Dihydrofolate reductase is the enzyme that reduces dihydrofolate to tetrahydrofolate. The site considered here is mostly a surface of β-strands, where hydrophobic and aromatic side chains are bordered by arginines, with loops and a stretch of helix at the margins. All structures and outcomes below are model predictions, and none comes from an experiment.

Target sequence: MKMIAAVGRNYEIGRGNELPWRCPSELKLFRELTTNATVVMGRKTMESLKRPLPERHNVVLTRSSGFMPNGFYPATMDDVMQLDSPVWVIGGAQIYSLFLPHVEELWLSHMGVDVPDSDAHFPRQMMRNLGFFPVLTAHTQRVTEDEPGFQQIVYRRW

Starting binder, 65 residues: DDYVPVAEASDGKIESLYLSKADRKPVEVDSFTVGGRTITPDDDADEVFAFALDLGVPLAVLPRD

The predicted pose of the binder on its target:
């Protein structure tokens, strides 16, 4: 099981129901890593997508029997733990916190952006307590007029 | 090169430096040289981050707080 997120300088992941930045290059890396995999998300993340992520098995962690749009598949925690690799946990904040103890490999894009009014953060204290440390700088990108700069770092536990 | 050089920042300045590798305790260091630049505590964190991005060096610049 793997996890992927993009974070601001203070581990910000959202503001309201939106990403606090626009970075198509980071989104391209996300797509490339998760294509042909299972992606696991919460209901709020599903609702933000408008459509299922193409070429991926879109799994939503929920206990609710309510409406599920076409192309999204409800699952319990037990169902998720039985999924065949590759599995990527893609958020949001509550889902990251729930799955972080079960993840062997964490991919964070550290965006060179501050979001002072952010209302959602990646669980960095749990990440530190579980002993996740950098093992690879997978990608770096310079700031441009159109996009922030970022580093994509792979973390593992020791 | 098996280690990732890591610079952790607090309050806009580099606070600590370590070498990181899977399956091992990180090794704290007083400085390291990456891409021809020596990185030390109290360096400006934004400048070190920009350096890491600009040259594509295998240097992680992480916020501590």
């Amino acid at each position: 099981m793997k996890m992927i997120a993009a974070v601001g300088r203070n581990y910000e992941i959202g503001r309201g129901n939106e990403l606090p930045w626009r970075c198509p290059s980071e989104l391209k890396l996300f797509r490339e890593l998760t294509t042909n995999a299972t992606v696991v998300m919460g209901r709020k993340t599903m609702e933000s997508l408008k459509r299922p992520l193409p070429e991926r098995h879109n799994v939503v962690l929920t206990r609710s029997s309510g409406f599920m749009p076409n192309g999204f598949y409800p699952a319990t925690m037990d169902d998720v733990m039985q999924l065949d690799s590759p599995v990527w946990v893609i958020g949001g904040a509550q889902i990251y916190s729930l799955f972080l103890p079960h993840v062997e490999e964490l991919w964070l894009s550290h965006m060179g952006v501050d979001v002072p009014d952010s209302d959602a953060h990646f669980p960095r204290q749990m990440m530190r307590n579980l002993g996740f440390f950098p093992v690879l700088t997978a990608h770096t990108q310079r700031v441009t007029e159109d996009e922030p700069g970022f580093q994509q770092i792979v973390y593992r536990r020791w | 090169d098996d280690y990732v050089p890591v610079a952790e920042a607090s309050d806009g300045k580099i606070e600590s430096l370590y070498l990181s590798k899977a399956d091992r305790k990180p090794v704290e260091v007083d400085s390291f040289t990456v891409g021809g630049r020596t990185i030390t505590p109290d360096d400006d964190a934004d400048e070190v981050f920009a350096f890491a991005l600009d040259l594509g060096v295998p240097l992680a610049v992480l916020p501590r707080d």

In the starting complex, binder V6, Y18, S20 and P26 gather around target F133 and P134. The binder's helix presents F49 and L53 to the region of target Q151, a residue that also hydrogen-bonds to the backbone of binder L59 and V61. Binder L62 and P63 continue the interface toward target H110 and Y11. Every change is made in the binder, and each mutant is compared with the reference, the best design so far.

The predicted call on S20V+K25M is much worse binding. In the reference, binder S20 packs against target P134 and hydrogen-bonds to its backbone, while binder K25 rests on target W158. Valine has no hydroxyl to make that bond, and methionine removes the lysine's charge. The mutant cannot be placed on the target with confidence, and either change could be responsible.

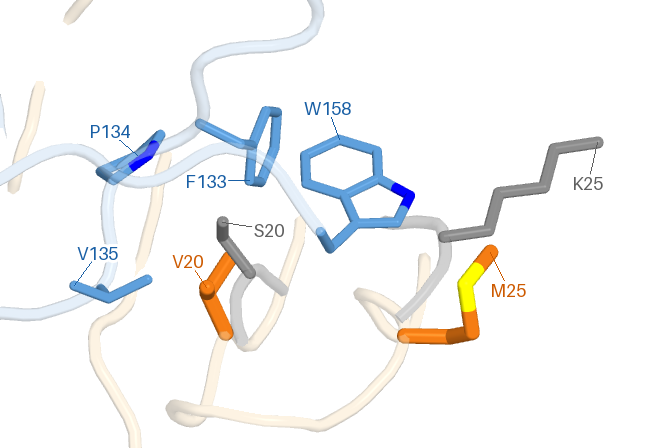
S20V+K25M beside target F133, P134, V135 and W158, with old side chains in gray, new ones in orange and target residues in blue. Dashes in these pictures mark polar contacts in a single prediction; the description keeps to bonds found in a majority of the models.

In a word, the predicted effect of A60V is neutral. Binder A60, on the last strand, only grazes target T137, Q151 and I153, whereas valine packs against P134 and I153. Binder D65 also gains a salt bridge to target R124, but binder V4 and S20 lose packing on target L136 and P134, respectively. The gains and losses may cancel, and alanine stays.

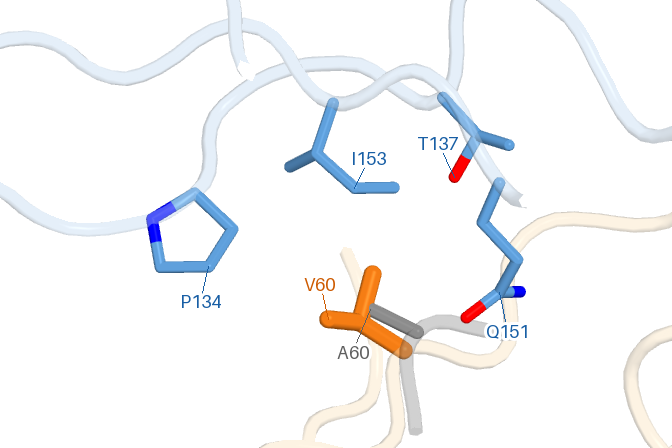
A60V with target P134, T137, Q151 and I153.

Incorporating P63I is predicted to reduce affinity. Binder P63 packs against target R9 and Y11, and with isoleucine the model finds no reliable binding arrangement. Proline is compact and restricts the backbone, so its shape may matter here more than hydrophobicity alone.

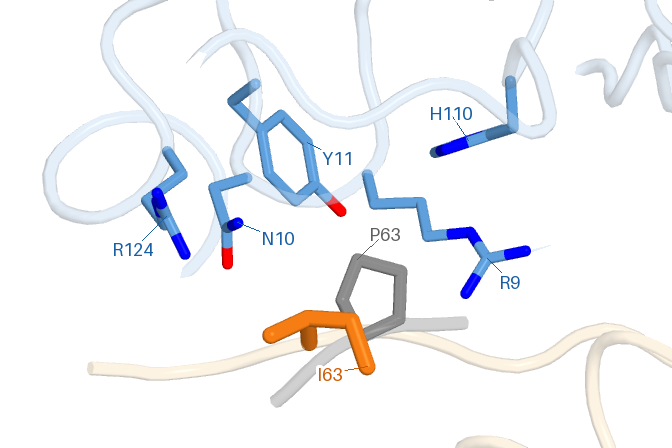
P63I with target R9, N10, Y11, H110 and R124.

Set against the reference, G56D+L62I is predicted to bind far better. Binder G56, in a loop, only brushes target T140, and the aspartate makes no lasting contact. I62 keeps the leucine's packing on target H110 and Y155 and adds P134. Binder V6 and S20 gain packing on target F133, although S20 gives up packing on P134 and binder V4 leaves target V135 and L136. A β-branched residue suits a strand, which makes I62 a plausible contributor, but neither change is tested alone. Both are carried forward in the new reference.

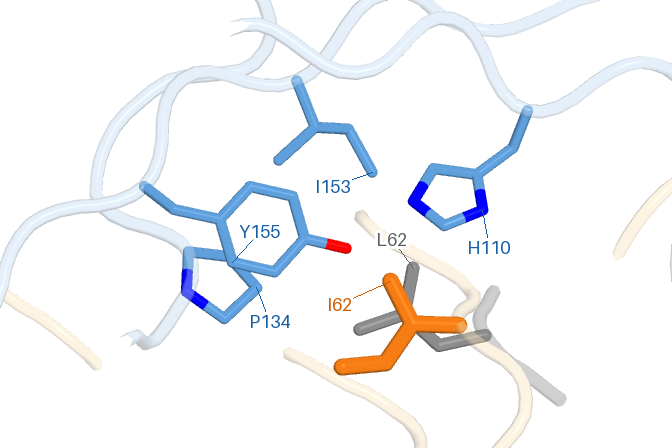
L62I with target H110, P134, I153 and Y155.

According to the model, P58R+P63A likely diminishes binding. Binder position 58 barely reaches target T137 with either side chain. A63 keeps the backbone hydrogen bond that proline makes to target Y11 in this reference, but loses the packing on R9 and Y11, and neighboring I62 loses target H110. This fits a need for the proline ring, though P58R may share the cost.

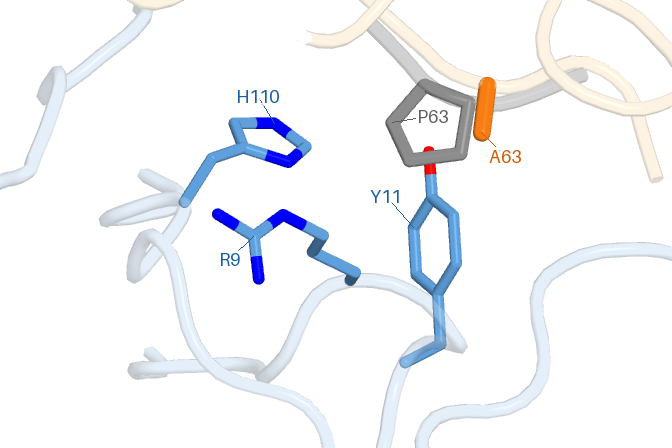
P63A with target R9, Y11 and H110.

V6Y seems, in the prediction, to weaken binding greatly. Binder V6, on the first strand, packs against target F133 and P134, while tyrosine retains only P134. Binder Y18 and S20 lose F133 as well, despite added packing between the binder's helix and target Q151. The large ring probably disturbs the cluster around F133.

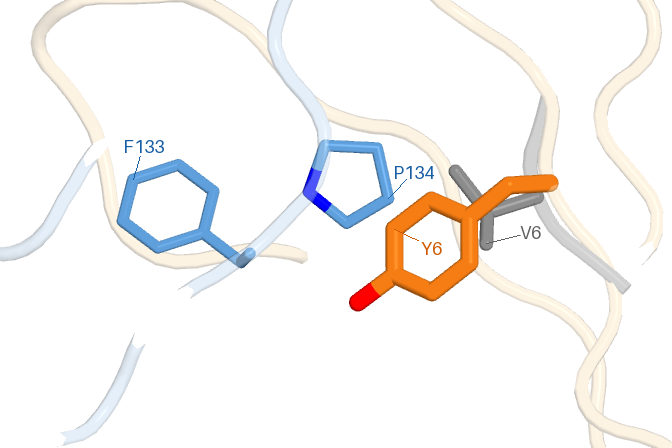
V6Y with target F133 and P134.

For A60I, the predicted call is worse binding. Where alanine makes only glancing contact, isoleucine packs against target P134, L136 and I153. Yet binder V6, Y18 and S20 all lose target F133, with Y18 shifting onto P134. Valine was tolerated in the earlier reference, so the larger isoleucine may exceed the room available. A side chain can gain contacts of its own at the expense of others.

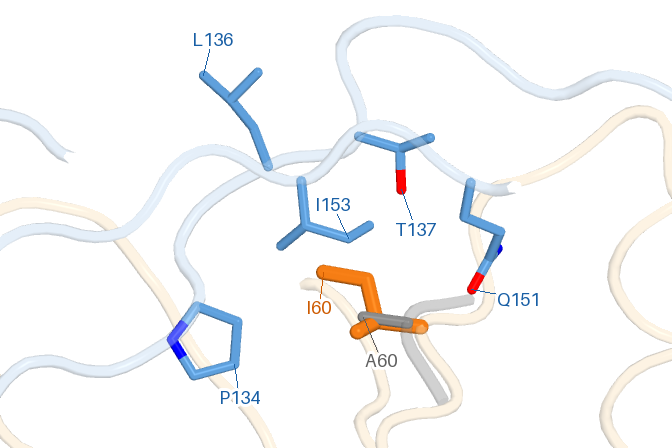
A60I with target P134, L136, T137, Q151 and I153.

Summed up briefly, the forecast for F49K is far weaker binding. Binder F49 extends from the helix onto target G112, where the absence of a side chain lets a flat ring approach the backbone. Lysine merely grazes target H110. Binder L53 loses target G149, and the salt bridges from binder D46 to target R9 and from binder D54 to target R142 disappear. A flexible, positive side chain appears poorly suited to seating the helix between these arginines.

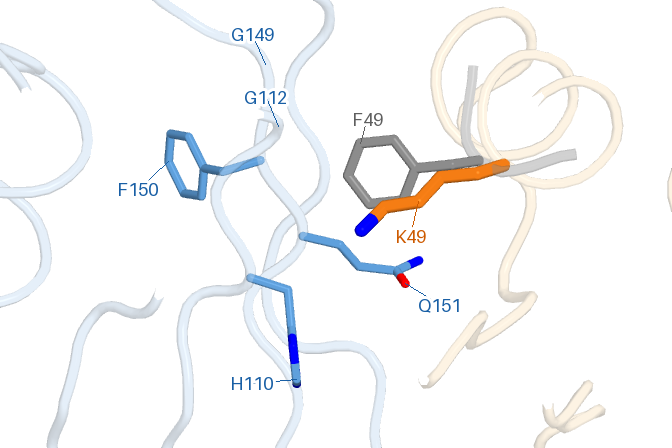
F49K with target H110, G112, G149, F150 and Q151.

Incorporating D65N is expected to leave affinity about the same. The binder's terminal aspartate makes a backbone hydrogen bond to target R124, whereas asparagine lies loosely near target R9, N10 and Y11. Other contacts are exchanged, with binder S20, for example, moving its packing from target F133 to P134. Neither the terminal bond nor the side-chain charge appears essential, and D65 is retained.

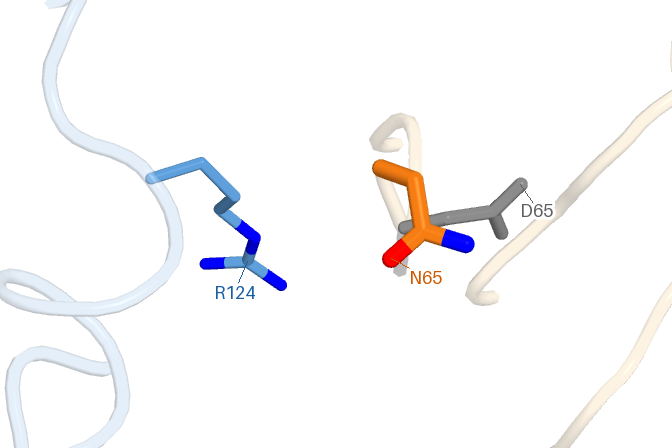
D65N with target R124.

When D23S is compared with the reference, its predicted binding is far inferior. Both aspartate and serine in this binder loop only skim target W158. Farther away, binder V6 and S20 lose target F133, and binder I62 loses target P134. The aspartate might shape the loop or complement the site's positive charge, but its direct contacts do not explain so large an effect.

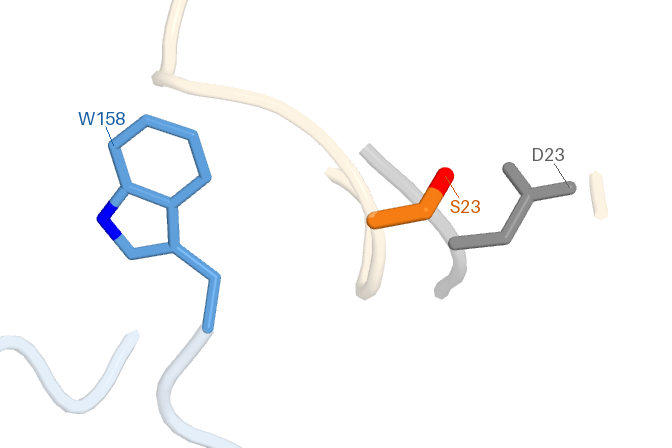
D23S with target W158.

From what the model says, P63F likely causes a large loss of binding. Proline's packing on target R9 and Y11 and its backbone bond to Y11 give way to a complex with no trustworthy arrangement. An aromatic ring might seem a natural partner for tyrosine and arginine, but the result again suggests a need for proline's compact, constrained shape.

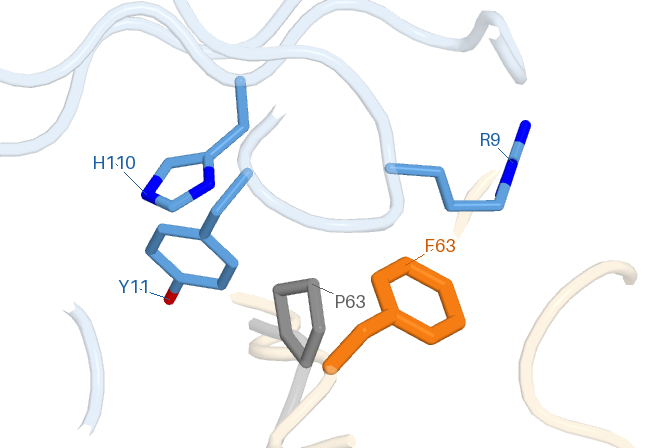
P63F with target R9, Y11 and H110.

V6W+P63H appears to diminish predicted affinity sharply. It puts bulky rings where binder V6 meets target F133 and P134 and where binder P63 meets target R9 and Y11, and the model cannot settle on a bound structure. The effects cannot be separated, although both positions have already responded poorly to an aromatic residue.

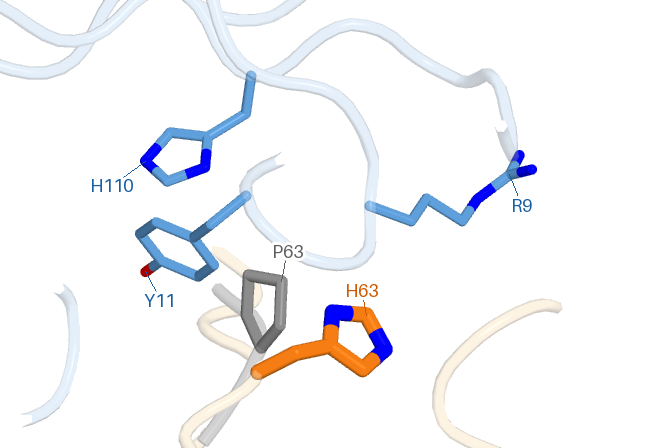
P63H with target R9, Y11 and H110.

The predicted call on R24K is better binding. Arginine and lysine at this binder loop position both make only slight contact with target W158. The differences lie elsewhere: adjacent D23 gains a salt bridge to target R156, binder V4 packs on target V135, and binder L53 packs on target Q151. Lysine keeps the charge with a smaller end group, which may let the loop settle more favorably. R24K joins G56D+L62I in the reference.

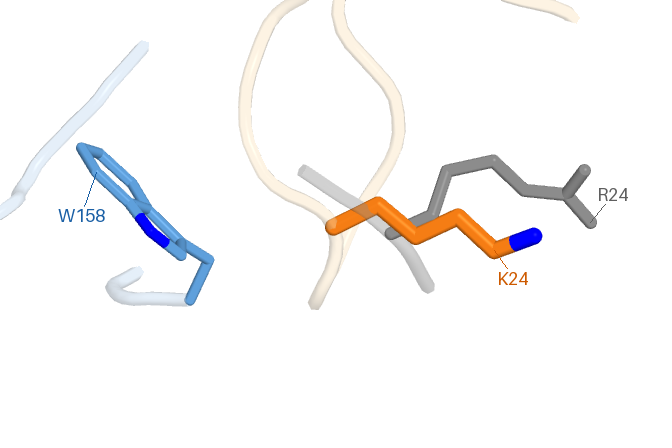
R24K with target W158.

In short, K13R+V34A is predicted to bind much worse. Both positions lie on binder strands, with no steady target contact before or after. Nevertheless, binder D54 trades its salt bridge to target R142 for a backbone hydrogen bond, and binder R64 and D65 lose their contacts with target R128 and R124, respectively. Trimming valine could loosen the binder's fold, but the contacts do not reveal which change is responsible.

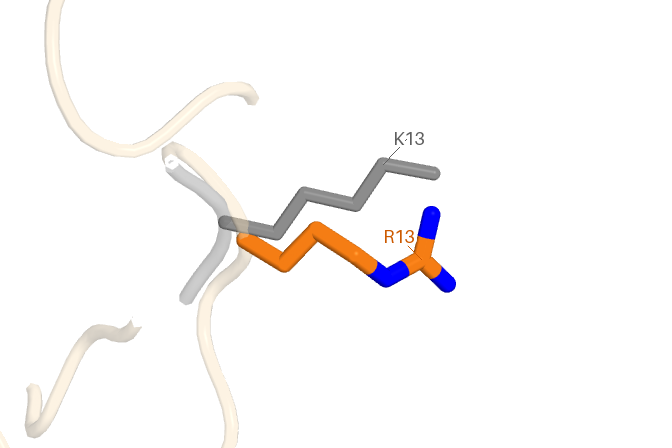
K13R, with no target residue close enough to be drawn.

Incorporating A9V+L55N is expected to lower affinity. Binder position 9 has no steady target contact as either residue, and the loop residue L55 loses a faint contact with target T140 on becoming asparagine. Binder L53 picks up T140, but the salt bridge from binder D46 to target R9 and the packing of binder R64 on target R128 are lost. The effect is probably indirect and cannot be assigned to either change.

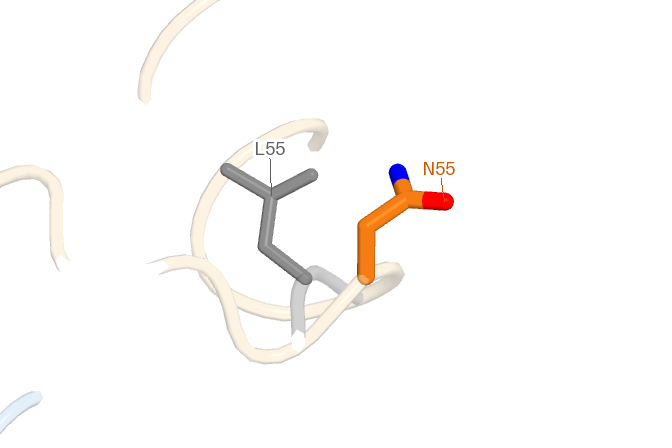
L55N, with no target residue close enough to be drawn.

Against the reference, L59F+R64Y shows far inferior predicted binding. Binder F59 preserves the backbone hydrogen bond to target Q151, and binder Y64 packs on target R128 as arginine did, without the nearby like charge. However, binder L53 loses target Q151 and binder I62 loses target Y155. One or both rings may displace their neighbors, outweighing any relief of charge repulsion.

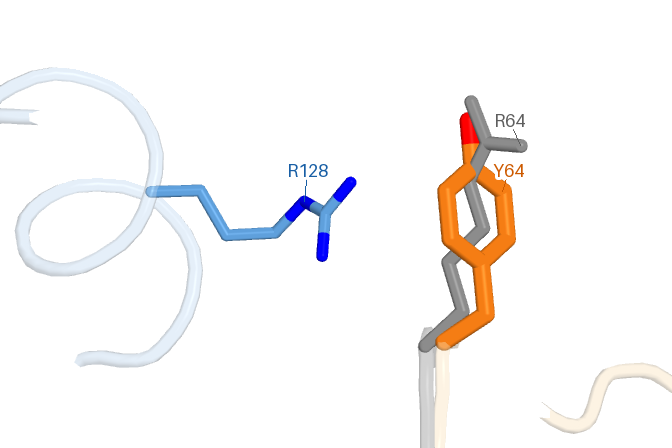
R64Y with target R128.

The best design overall is the starting binder with R24K+G56D+L62I. It is predicted to bind far better than the start, with a confidently modelled interface.

Final binder: DDYVPVAEASDGKIESLYLSKADKKPVEVDSFTVGGRTITPDDDADEVFAFALDLDVPLAVIPRD

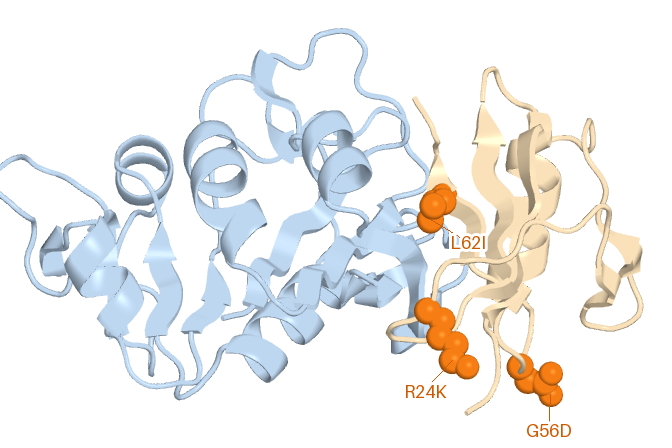
The whole final complex, with the target in pale blue, the binder in pale orange and side chains that differ from the start as orange spheres.

For this target, the predictions favor a close fit around its F133 and P134, supplied by a compact valine at binder position 6 together with Y18, P26 and the hydrogen-bonding S20. Along the binder's last strand, they favor a small residue at 60, isoleucine at 62 (tested only with D56) and proline at 63 against target R9 and Y11, with the backbone of binder 59 and 61 bonding to target Q151. On the helix, the favored design keeps aromatic F49 over target G112 and hydrophobic L53 beside it.

At the margins, binder D23, D46 and D54 pair with target R156, R9 and R142, respectively. Lysine is preferred to arginine at binder 24, while 65 accepts either aspartate or asparagine. The predictions argue against bulky rings at binder 6, isoleucine at 60, lysine at 49, serine at 23 and the tested replacements for proline at 63. They also advise care at positions away from the interface, where changes can still lower predicted affinity.